Redesigning a minibinder for a Cytophagales mobilisation domain protein

The target is a bacterial mobilisation domain-containing protein from Cytophagales, and the sequence used here may be just one domain of it.

Target sequence: MSRPQKSGDEKRTVTVRVRFTPAEKKQLWETAAEAGRSPSDFIRAASLGCKPLRPKPTPEREALIRLQAELGKVGSNVNQIAHALNTCLLNGDPVSVPEEAISRAMSNVEILTHAIQLELRHGH

The binding site runs along two target helices and the loop between them. A minibinder of 70 residues lies against it, using mainly its second and third helices.

Starting binder: MREKIKEILEKKDSTLEELAQALQFLFQALKAKIGNLESLEEVIEIAKDMKIVFKKMFKKIKKEKKKKKK

Predicted starting complex, target first:
């Protein structure tokens, strides 16, 4: 596959019009500011990585989405711990893991467990 | 394998490397089960094992910290 030719396609030359209610606009601006981004940068970052929208999820599908989000945090924590250990081995340092990395991992596992217990209590 | 992880959890002197390997194995098991709401009890049991691993890691690191202060 040949390398794409550099062209004006890398410039942002296209505008898309989107209408918001005043309340939606306020929330969007506040959310972008919390992320430390301009509204344009925030919209691009949030939308371009987004999968196509589906019909409103069922309660079961919403539960799976929430649990998978918490699972992702746990996975990140496990990778951070493994990375810290591998770094020690590569540097010839004493094998150790930062206490904060373990505390974050424990906290996220507790959050995941709590979310699962809520689902079991609701029955659906 | 689950038996290998059980040995690491039952061992009093598991190394940080063994505990990290157990964590990665337990996370893969968790990931495989969480996609099915009917398997949520199994996910809780796996999470309990992960908490045991975290507590063992924490204890080992705190023990090493105390030795350095003395």
């Amino acid at each position: 596959m040949s390398r794409p030719q550099k062209s004006g396609d890398e410039k942002r030359t296209v505008t898309v019009r989107v209408r918001f209610t005043p309340a939606e606009k306020k929330q969007l601006w506040e959310t972008a500011a919390e992320a430390g981004r301009s509204p344009s940068d925030f919209i691009r970052a949030a939308s371009l990585g987004c999968k196509p929208l589906r019909p409103k999820p069922t309660p079961e599908r919403e539960a799976l989405i929430r649990l998978q989000a918490e699972l992702g945090k746990v996975g990140s924590n496990v990778n951070q711990i493994a990375h810290a250990l591998n770094t020690c081995l590569l540097n010839g340092d004493p094998v150790s893991v930062p206490e904060e990395a373990i505390s974050r991992a424990m906290s996220n596992v507790e959050i995941l467990t709590h979310a699962i217990q809520l689902e079991l209590r609701h029955g659906h | 394998m689950r038996e290998k992880i059980k040995e690491i959890l039952e061992k009093k002197d598991s190394t940080l490397e063994e505990l990290a390997q157990a964590l990665q194995f337990l996370f893969q098991a968790l990931k495989a089960k969480i996609g099915n709401l009917e398997s949520l009890e199994e996910v809780i049991e796996i999470a309990k094992d992960m908490k045991i691993v975290f507590k063992k890691m924490f204890k080992k690191i705190k023990k090493e910290k105390k030795k350095k202060k003395k």

The structures are computed, and every change in binding reflects a model's assessment of the interface, with nothing measured in the lab. Each trial makes several substitutions in the best binder so far, called the parent. Substituted residues always belong to the binder, and the residues they touch belong to the target.

1. Leu16 goes to Ile, Ile34 to Phe, Glu41 to Leu and Ile61 to Ser. Leu16 and Ile61 sit around the target's loop, Glu41 meets its Leu120, and Ile34 rests against its Leu67, Leu71 and Leu112. With these substitutions, predicted binding gets much worse, and the binder cannot be placed reliably. Phe may crowd the leucines, or Ser may give up useful nonpolar contact, but the effects cannot be separated.

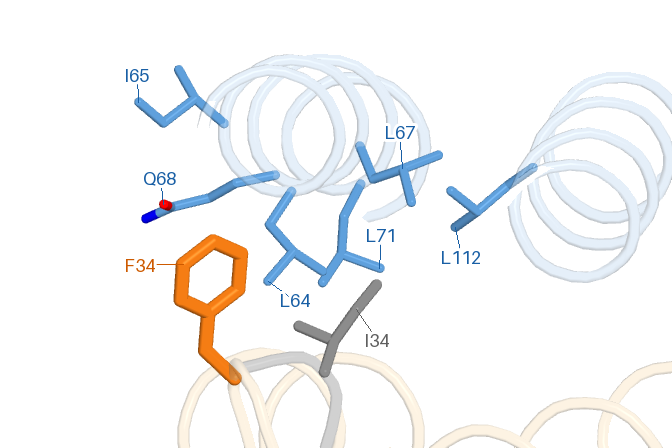
Binder Ile34 to Phe near target Leu67, Leu71 and Leu112, with the old side chain gray, the new one orange and target residues blue. The close-ups each come from a single predicted structure, whose polar contacts are dashed; the text follows the consensus of the predictions, so the two can differ.

2. Leu30, which touches target Leu71 and Leu112, changes to Tyr. Ile61, against target Val97, Glu99 and Ile102, changes to Val. The pair weakens predicted binding, so the starting design remains the parent. No dependable arrangement emerges, though a larger ring with a polar hydroxyl could be an awkward fit between two leucines.

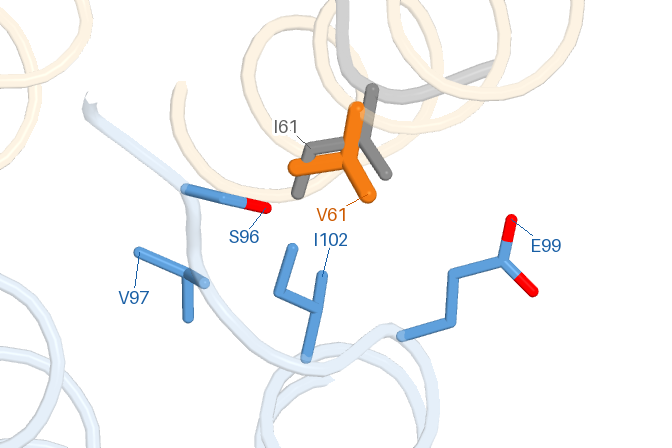
Binder Ile61 to Val beside target Val97, Glu99 and Ile102.

3. The substitutions are Leu16 to Ile, Phe54 to Tyr, Ile61 to Trp and Lys62 to Glu. Phe54 covers target Ile102, Ala105, Met106 and Val109, while the others lie near the target's loop and Glu99. The set is a large predicted loss, and the binder's position becomes uncertain. Extra bulk at positions 54 and 61 is a possible cause, as is a negative charge near target Glu99.

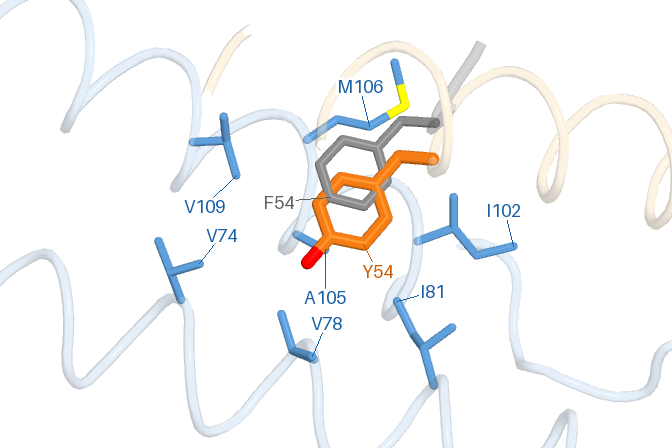
Binder Phe54 to Tyr among target Ile102, Ala105, Met106 and Val109.

4. Ala47 goes to Ser, Phe54 to Leu and Lys68 to Ala. Ala47 only grazes target Val109 and Thr113, Phe54 occupies the patch around target Met106, and Lys68 has no lasting contact. Here, modelled binding gets much better, and this design becomes the parent. Ser47 forms a hydrogen bond with target Thr113, and Leu54 keeps hold of Ala105 and Met106. Binder Ile44 and Met50 gain contacts while the second helix sheds some. A small hydroxyl and a slimmer hydrophobic side chain may together help the third helix settle.

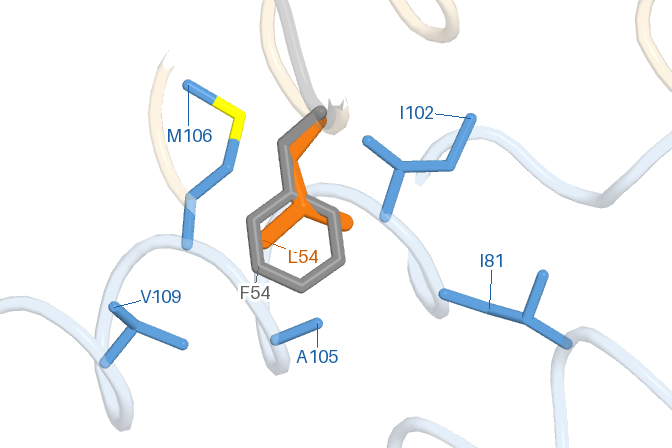
Binder Phe54 to Leu facing target Ile102, Ala105, Met106 and Val109.

5. Leu16, which leans on target Val95, changes to Ala. Lys65, which forms a salt bridge with target Glu99, changes to Arg. These substitutions sharply weaken predicted binding and are dropped. Both new residues keep the old partners, so the contacts do not explain the result. Ala may simply bury too little of the target's loop.

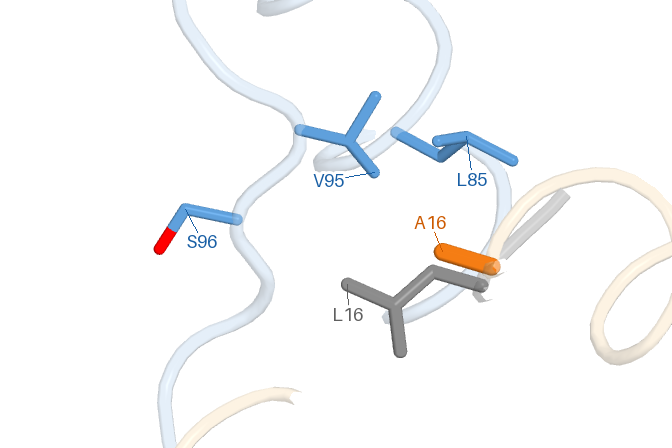
Binder Leu16 to Ala near target Leu85, Val95 and Ser96.

6. Val43 goes to Ala and Ile61 to Val. Val43 touches target Ile116, and Ile61 meets target Ser96, Val97 and Ile102. The pair is a predicted gain and is carried forward. Ala43 now only brushes Ile116, and Val61 retains Val97 and Ile102. Binder Leu30 and Ile34 regain target Leu71, suggesting that the shorter side chains let the second helix sit closer.

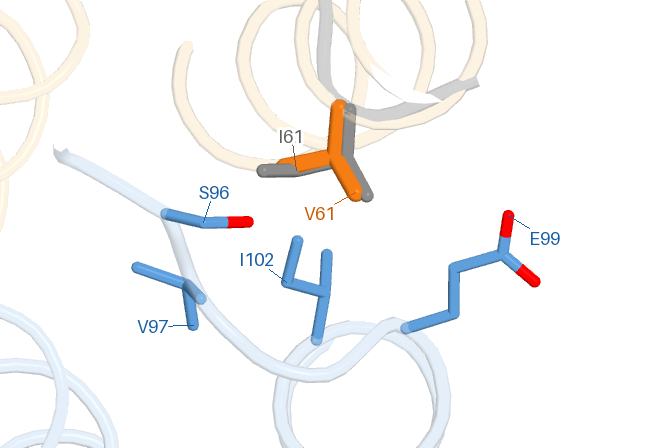
Binder Ile61 to Val with target Ser96, Val97, Glu99 and Ile102.

7. Leu37 goes to Gly, Ile44 to Leu and Ser47 to Arg. From a binder loop, Leu37 reaches target Glu60 and Leu64, while Ile44 and Ser47 both meet target Thr113. When it comes to this set, computed binding gets much worse. Gly37 loses its partners and Leu44 lets go of Thr113. Arg47 still forms a hydrogen bond with Thr113, so the cost may lie in its bulk or in the missing loop contact.

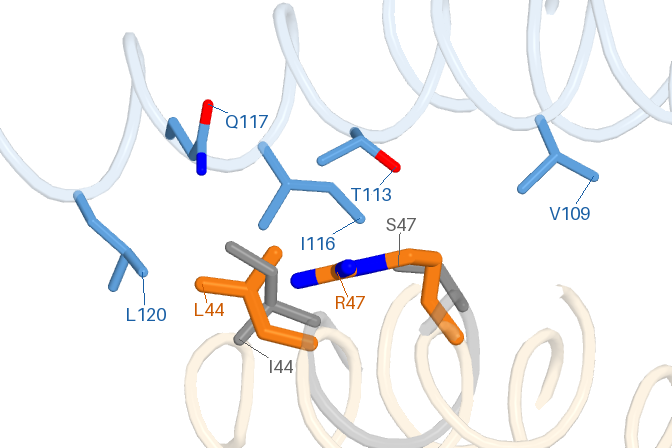
Binder Ile44 to Leu and Ser47 to Arg along target Val109, Thr113, Ile116 and Leu120.

8. Glu17 goes to Leu, Leu37 to Phe and Lys51 to His. Glu17 skims target Leu85 and Leu89, Leu37 touches Glu60 and Leu64, and Lys51 forms a salt bridge with Glu110. The substitutions leave predicted binding about as it is, and the parent stays. Leu17 makes no stable contact, Phe37 meets target Glu60, Glu119 and His124, and His51 lies against Met106 and Glu110. The salt bridge appears dispensable, or else the new packing offsets its loss.

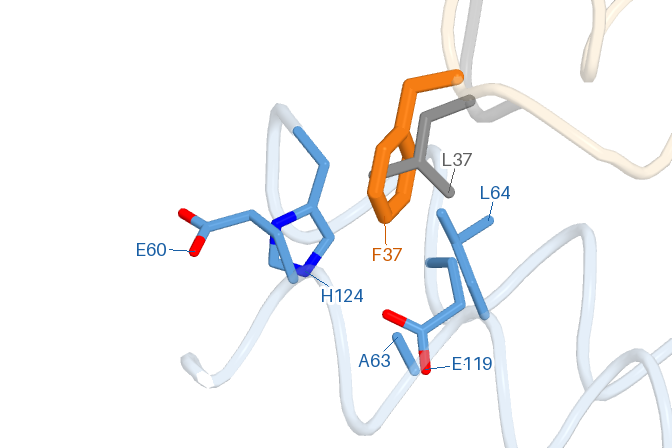
Binder Leu37 to Phe near target Glu60, Leu64, Glu119 and His124.

9. Ile44 and Lys51 both change to Leu. Ile44 spans target Thr113, Ile116, Gln117 and Leu120, and Lys51 meets target Val109 and Glu110. The pair is roughly neutral for modelled binding and is not kept. Leu44 loses only Thr113, while Leu51 trades the salt bridge for contact with target Met106. Both may be tolerated, or their effects may cancel.

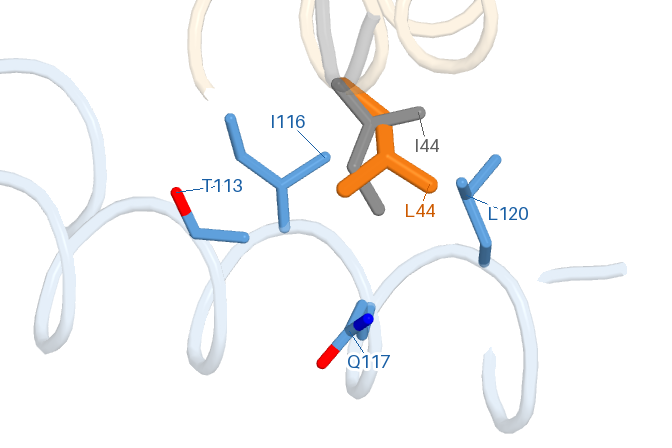
Binder Ile44 to Leu against target Thr113, Ile116, Gln117 and Leu120.

10. Phe27 goes to Arg, Leu37 to Val and Met50 to Gly. Phe27 lies across target Leu71, Val74, Gly75 and Val78, Leu37 touches Glu60 and Leu64, and Met50 covers Val109. This time predicted binding gets much worse, with no trustworthy placement of the binder. Arg would bring a charge into a nonpolar patch, and Gly would remove packing and could loosen the third helix.

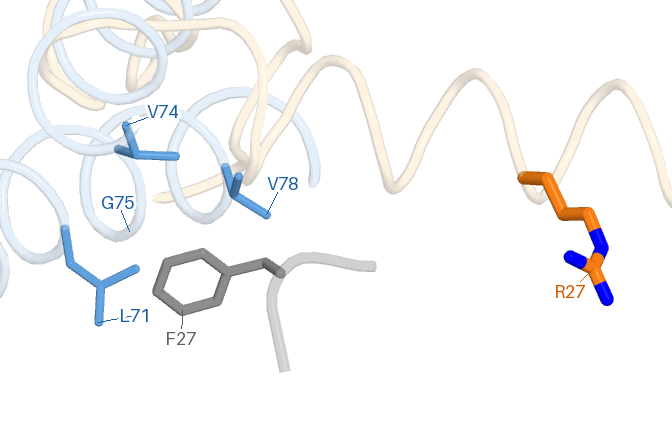
Binder Phe27 to Arg, laid onto the parent's pose, with target Leu71, Val74, Gly75 and Val78.

11. Ile34 goes to Leu, Leu40 to Tyr and Glu41 to Ile. Ile34 and Leu40 share target Leu67 and Ile116, among other partners, while Glu41 grazes Leu120. The combination greatly weakens computed binding. Tyr40 shifts to target Ala63 and Leu64, and neither Leu34 nor Ile41 holds a contact. The Tyr ring may be too large for the space and push this end of the binder away.

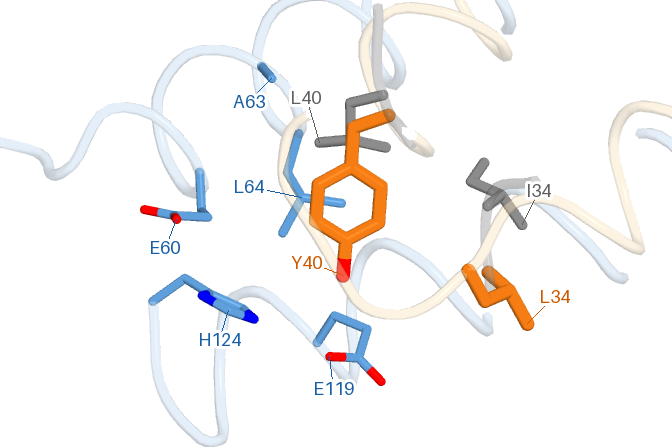
Binder Leu40 to Tyr and Ile34 to Leu, with the parent laid onto the new pose, near target Glu60, Ala63 and Leu64.

12. Ile34 goes to Gln, Leu37 to Asn, Leu40 to Ile and Met50 to Val. The first three cover the end of the site around target Leu64, Leu67 and Ile116, and Met50 touches target Val109. The set is a predicted loss. The binder adopts a different pose, with Gln34 hydrogen bonded to the backbone of target Val97, Ile40 near Leu85 and Leu89, and Val50 on Val78. Polar amides probably suit the original hydrophobic surface less well.

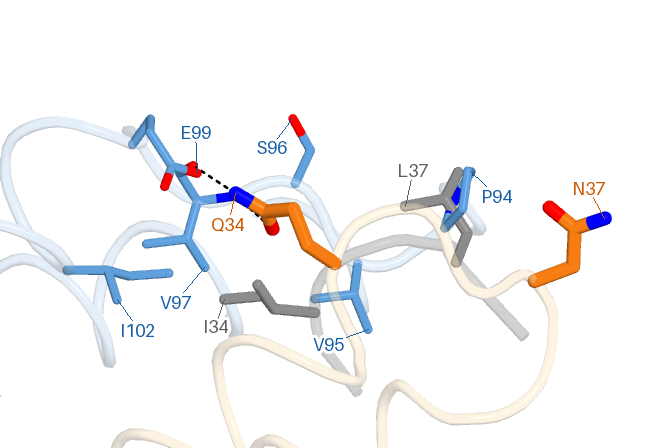
Binder Ile34 to Gln and Leu37 to Asn, with the parent laid onto the new pose, beside target Pro94, Ser96 and Val97.

13. Leu30 goes to Val, and Leu54 and Phe58 both go to Pro. Leu30 touches target Leu71, while the other two flank target Met106. With this trio, modelled binding gets much worse, and no reliable complex emerges. Proline lacks the backbone hydrogen that a helix needs for its hydrogen bonds, so two of them probably disrupt the third helix.

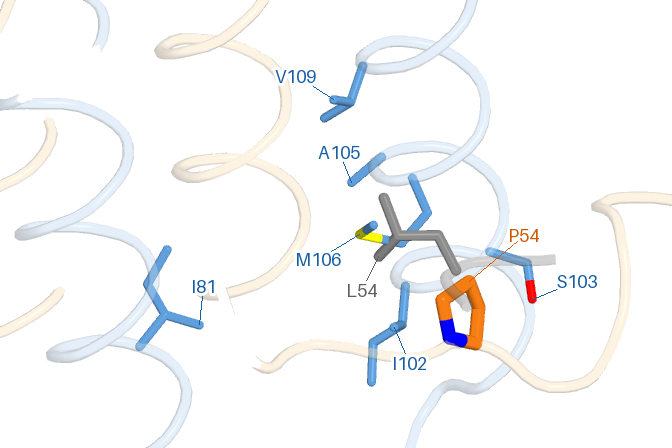
Binder Leu54 to Pro opposite target Ile102, Ala105, Met106 and Val109.

14. Phe27 goes to Tyr, Glu41 to Lys and Lys62 to Gly. Phe27 covers the patch around target Gly75, Glu41 brushes Leu120, and Lys62 rests on Glu99. These substitutions leave predicted binding essentially unchanged, so the design from trial 6 remains the parent. Tyr27 keeps all the ring's partners, Lys41 stays peripheral, and Gly62 loses contact. The side chains at positions 41 and 62 seem to contribute little.

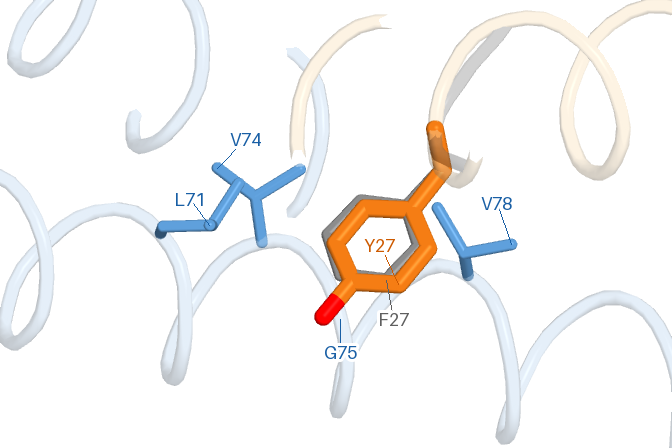
Binder Phe27 to Tyr over target Leu71, Val74, Gly75 and Val78.

15. Ala20 goes to Asn, Ile34 to Leu, Lys51 to Leu and Lys70 to Gln. Ala20 just reaches target Leu85, Ile34 sits in the cluster around Leu71, Lys51 pairs with Glu110, and Lys70 has no regular partner. The set is a predicted gain and becomes the parent. Asn20 meets target Ala82 and Leu85, and Leu51 adds Met106. Leu34 keeps target Leu71, Leu112 and Ile116 while its backbone forms a hydrogen bond with target Gln68. Since Leu51 also appears in a neutral trial, positions 20 and 34 are plausible contributors, though neither is tested alone.

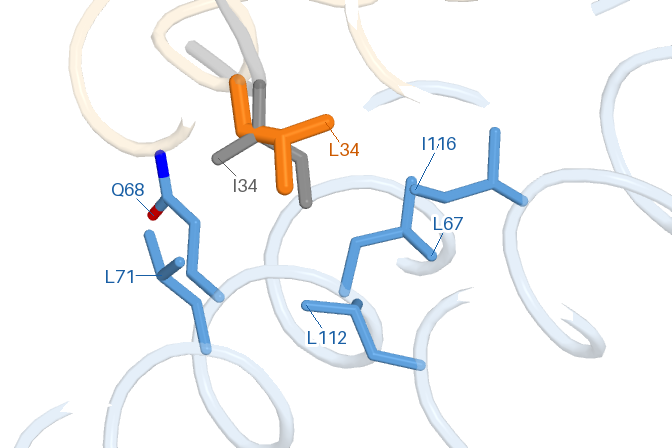
Binder Ile34 to Leu among target Gln68, Leu71, Leu112 and Ile116.

16. Gln24, hydrogen bonded to the backbone of target Val78, changes to Phe. Ile46, which has no lasting target contact, changes to Ala. For this pair, computed binding stays about where it is, and the parent is retained. Neither new residue engages the target, although binder Leu30 picks up target Leu112. The hydrogen bond seems not to be essential.

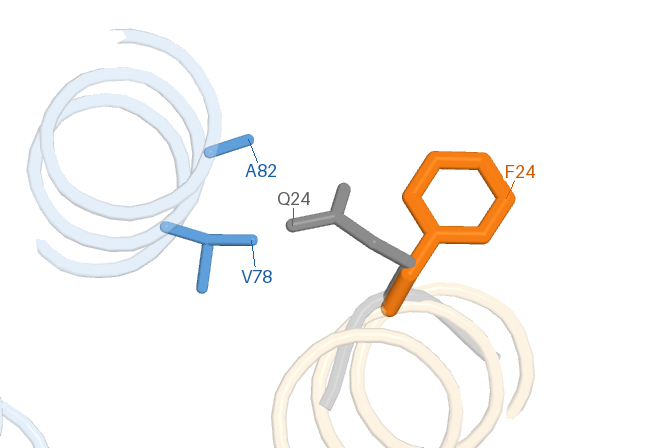
Binder Gln24 to Phe near target Val78 and Ala82.

17. Asn36 goes to Leu, Ser47 to Val, Leu51 to Asn and Met57 to Leu. Asn36 skims target Leu64, Ser47 bonds to Thr113, Leu51 covers Met106, Val109 and Glu110, and Met57 bridges Ile81 and Ile102. Together they weaken predicted binding. Val47 touches Thr113 without the hydrogen bond, Asn51 disengages, and Leu57 moves to target Leu85. These losses along the third helix probably outweigh a new hydrogen bond from binder Asn20 to target Asn86.

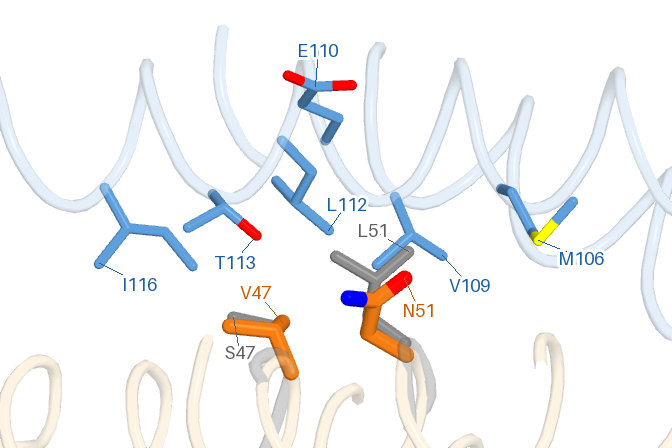
Binder Ser47 to Val and Leu51 to Asn beside target Met106, Val109, Glu110 and Thr113.

18. Gln24 goes to Arg, Phe27 to Leu and Lys65 to Asn. Gln24 bonds to the backbone of target Val78, Phe27 stretches from Leu71 to Val78, and Lys65 now only grazes Glu99. The set is about neutral for predicted binding and is not kept. Arg24 loses the hydrogen bond, and Leu27 retains just Gly75 and Val78. Asn65 gains a hydrogen bond to target Glu99, which may compensate.

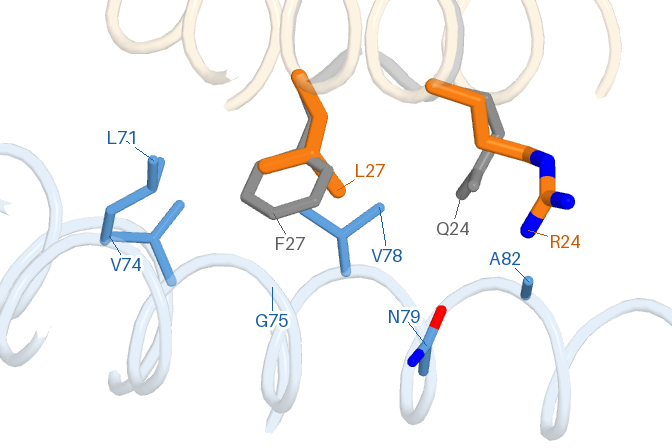
Binder Phe27 to Leu and Gln24 to Arg along target Leu71, Gly75, Val78 and Ala82.

The best design comes from trial 15 and is predicted to bind far better than the start, with a confidently modelled interface. It carries Ala20 to Asn, Ile34 to Leu, Val43 to Ala, Ala47 to Ser, Lys51 to Leu, Phe54 to Leu, Ile61 to Val, Lys68 to Ala and Lys70 to Gln.

Final binder: MREKIKEILEKKDSTLEELNQALQFLFQALKAKLGNLESLEEAIEISKDMLIVLKKMFKKVKKEKKKAKQ

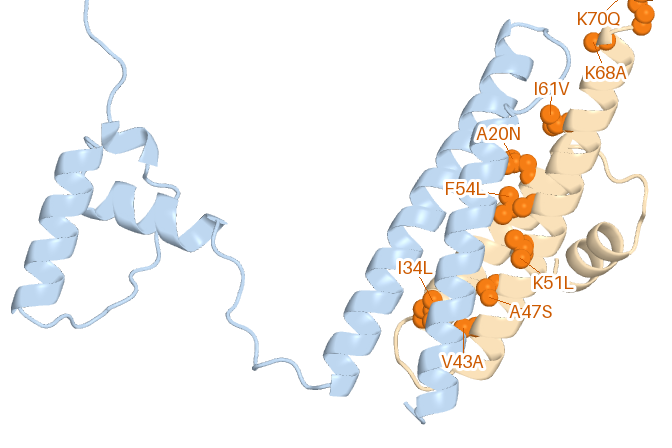
The final complex, with the target pale blue, the binder pale orange and side chains that differ from the start as orange spheres.

The predictions favor a long hydrophobic face on intact helices, although advice on any one position is inferred from grouped substitutions. On the binder's second helix, that means Leu16 against the target's loop, Asn20 near target Leu85, and Phe, Tyr or Leu at position 27 over target Gly75 and Val78. Leucines at binder positions 30, 34 and 40 cover the region around target Leu71 and Ile116, with Leu or Phe at position 37 beside them.

On the third helix, the predictions favor small residues at positions 43 and 47, with Ser47 bonding to target Thr113, and Ile or Leu at position 44. Binder Met50, Leu51, Leu54, Met57, Phe58 and Val61 continue the nonpolar strip from target Val109 to Val97. Salt bridges at the edges appear optional. The predictions argue against proline or glycine in the middle of the contact helix, charge at position 27, polar residues at 34 and 37, and bulky aromatic rings at 30, 34, 40, 54 and 61.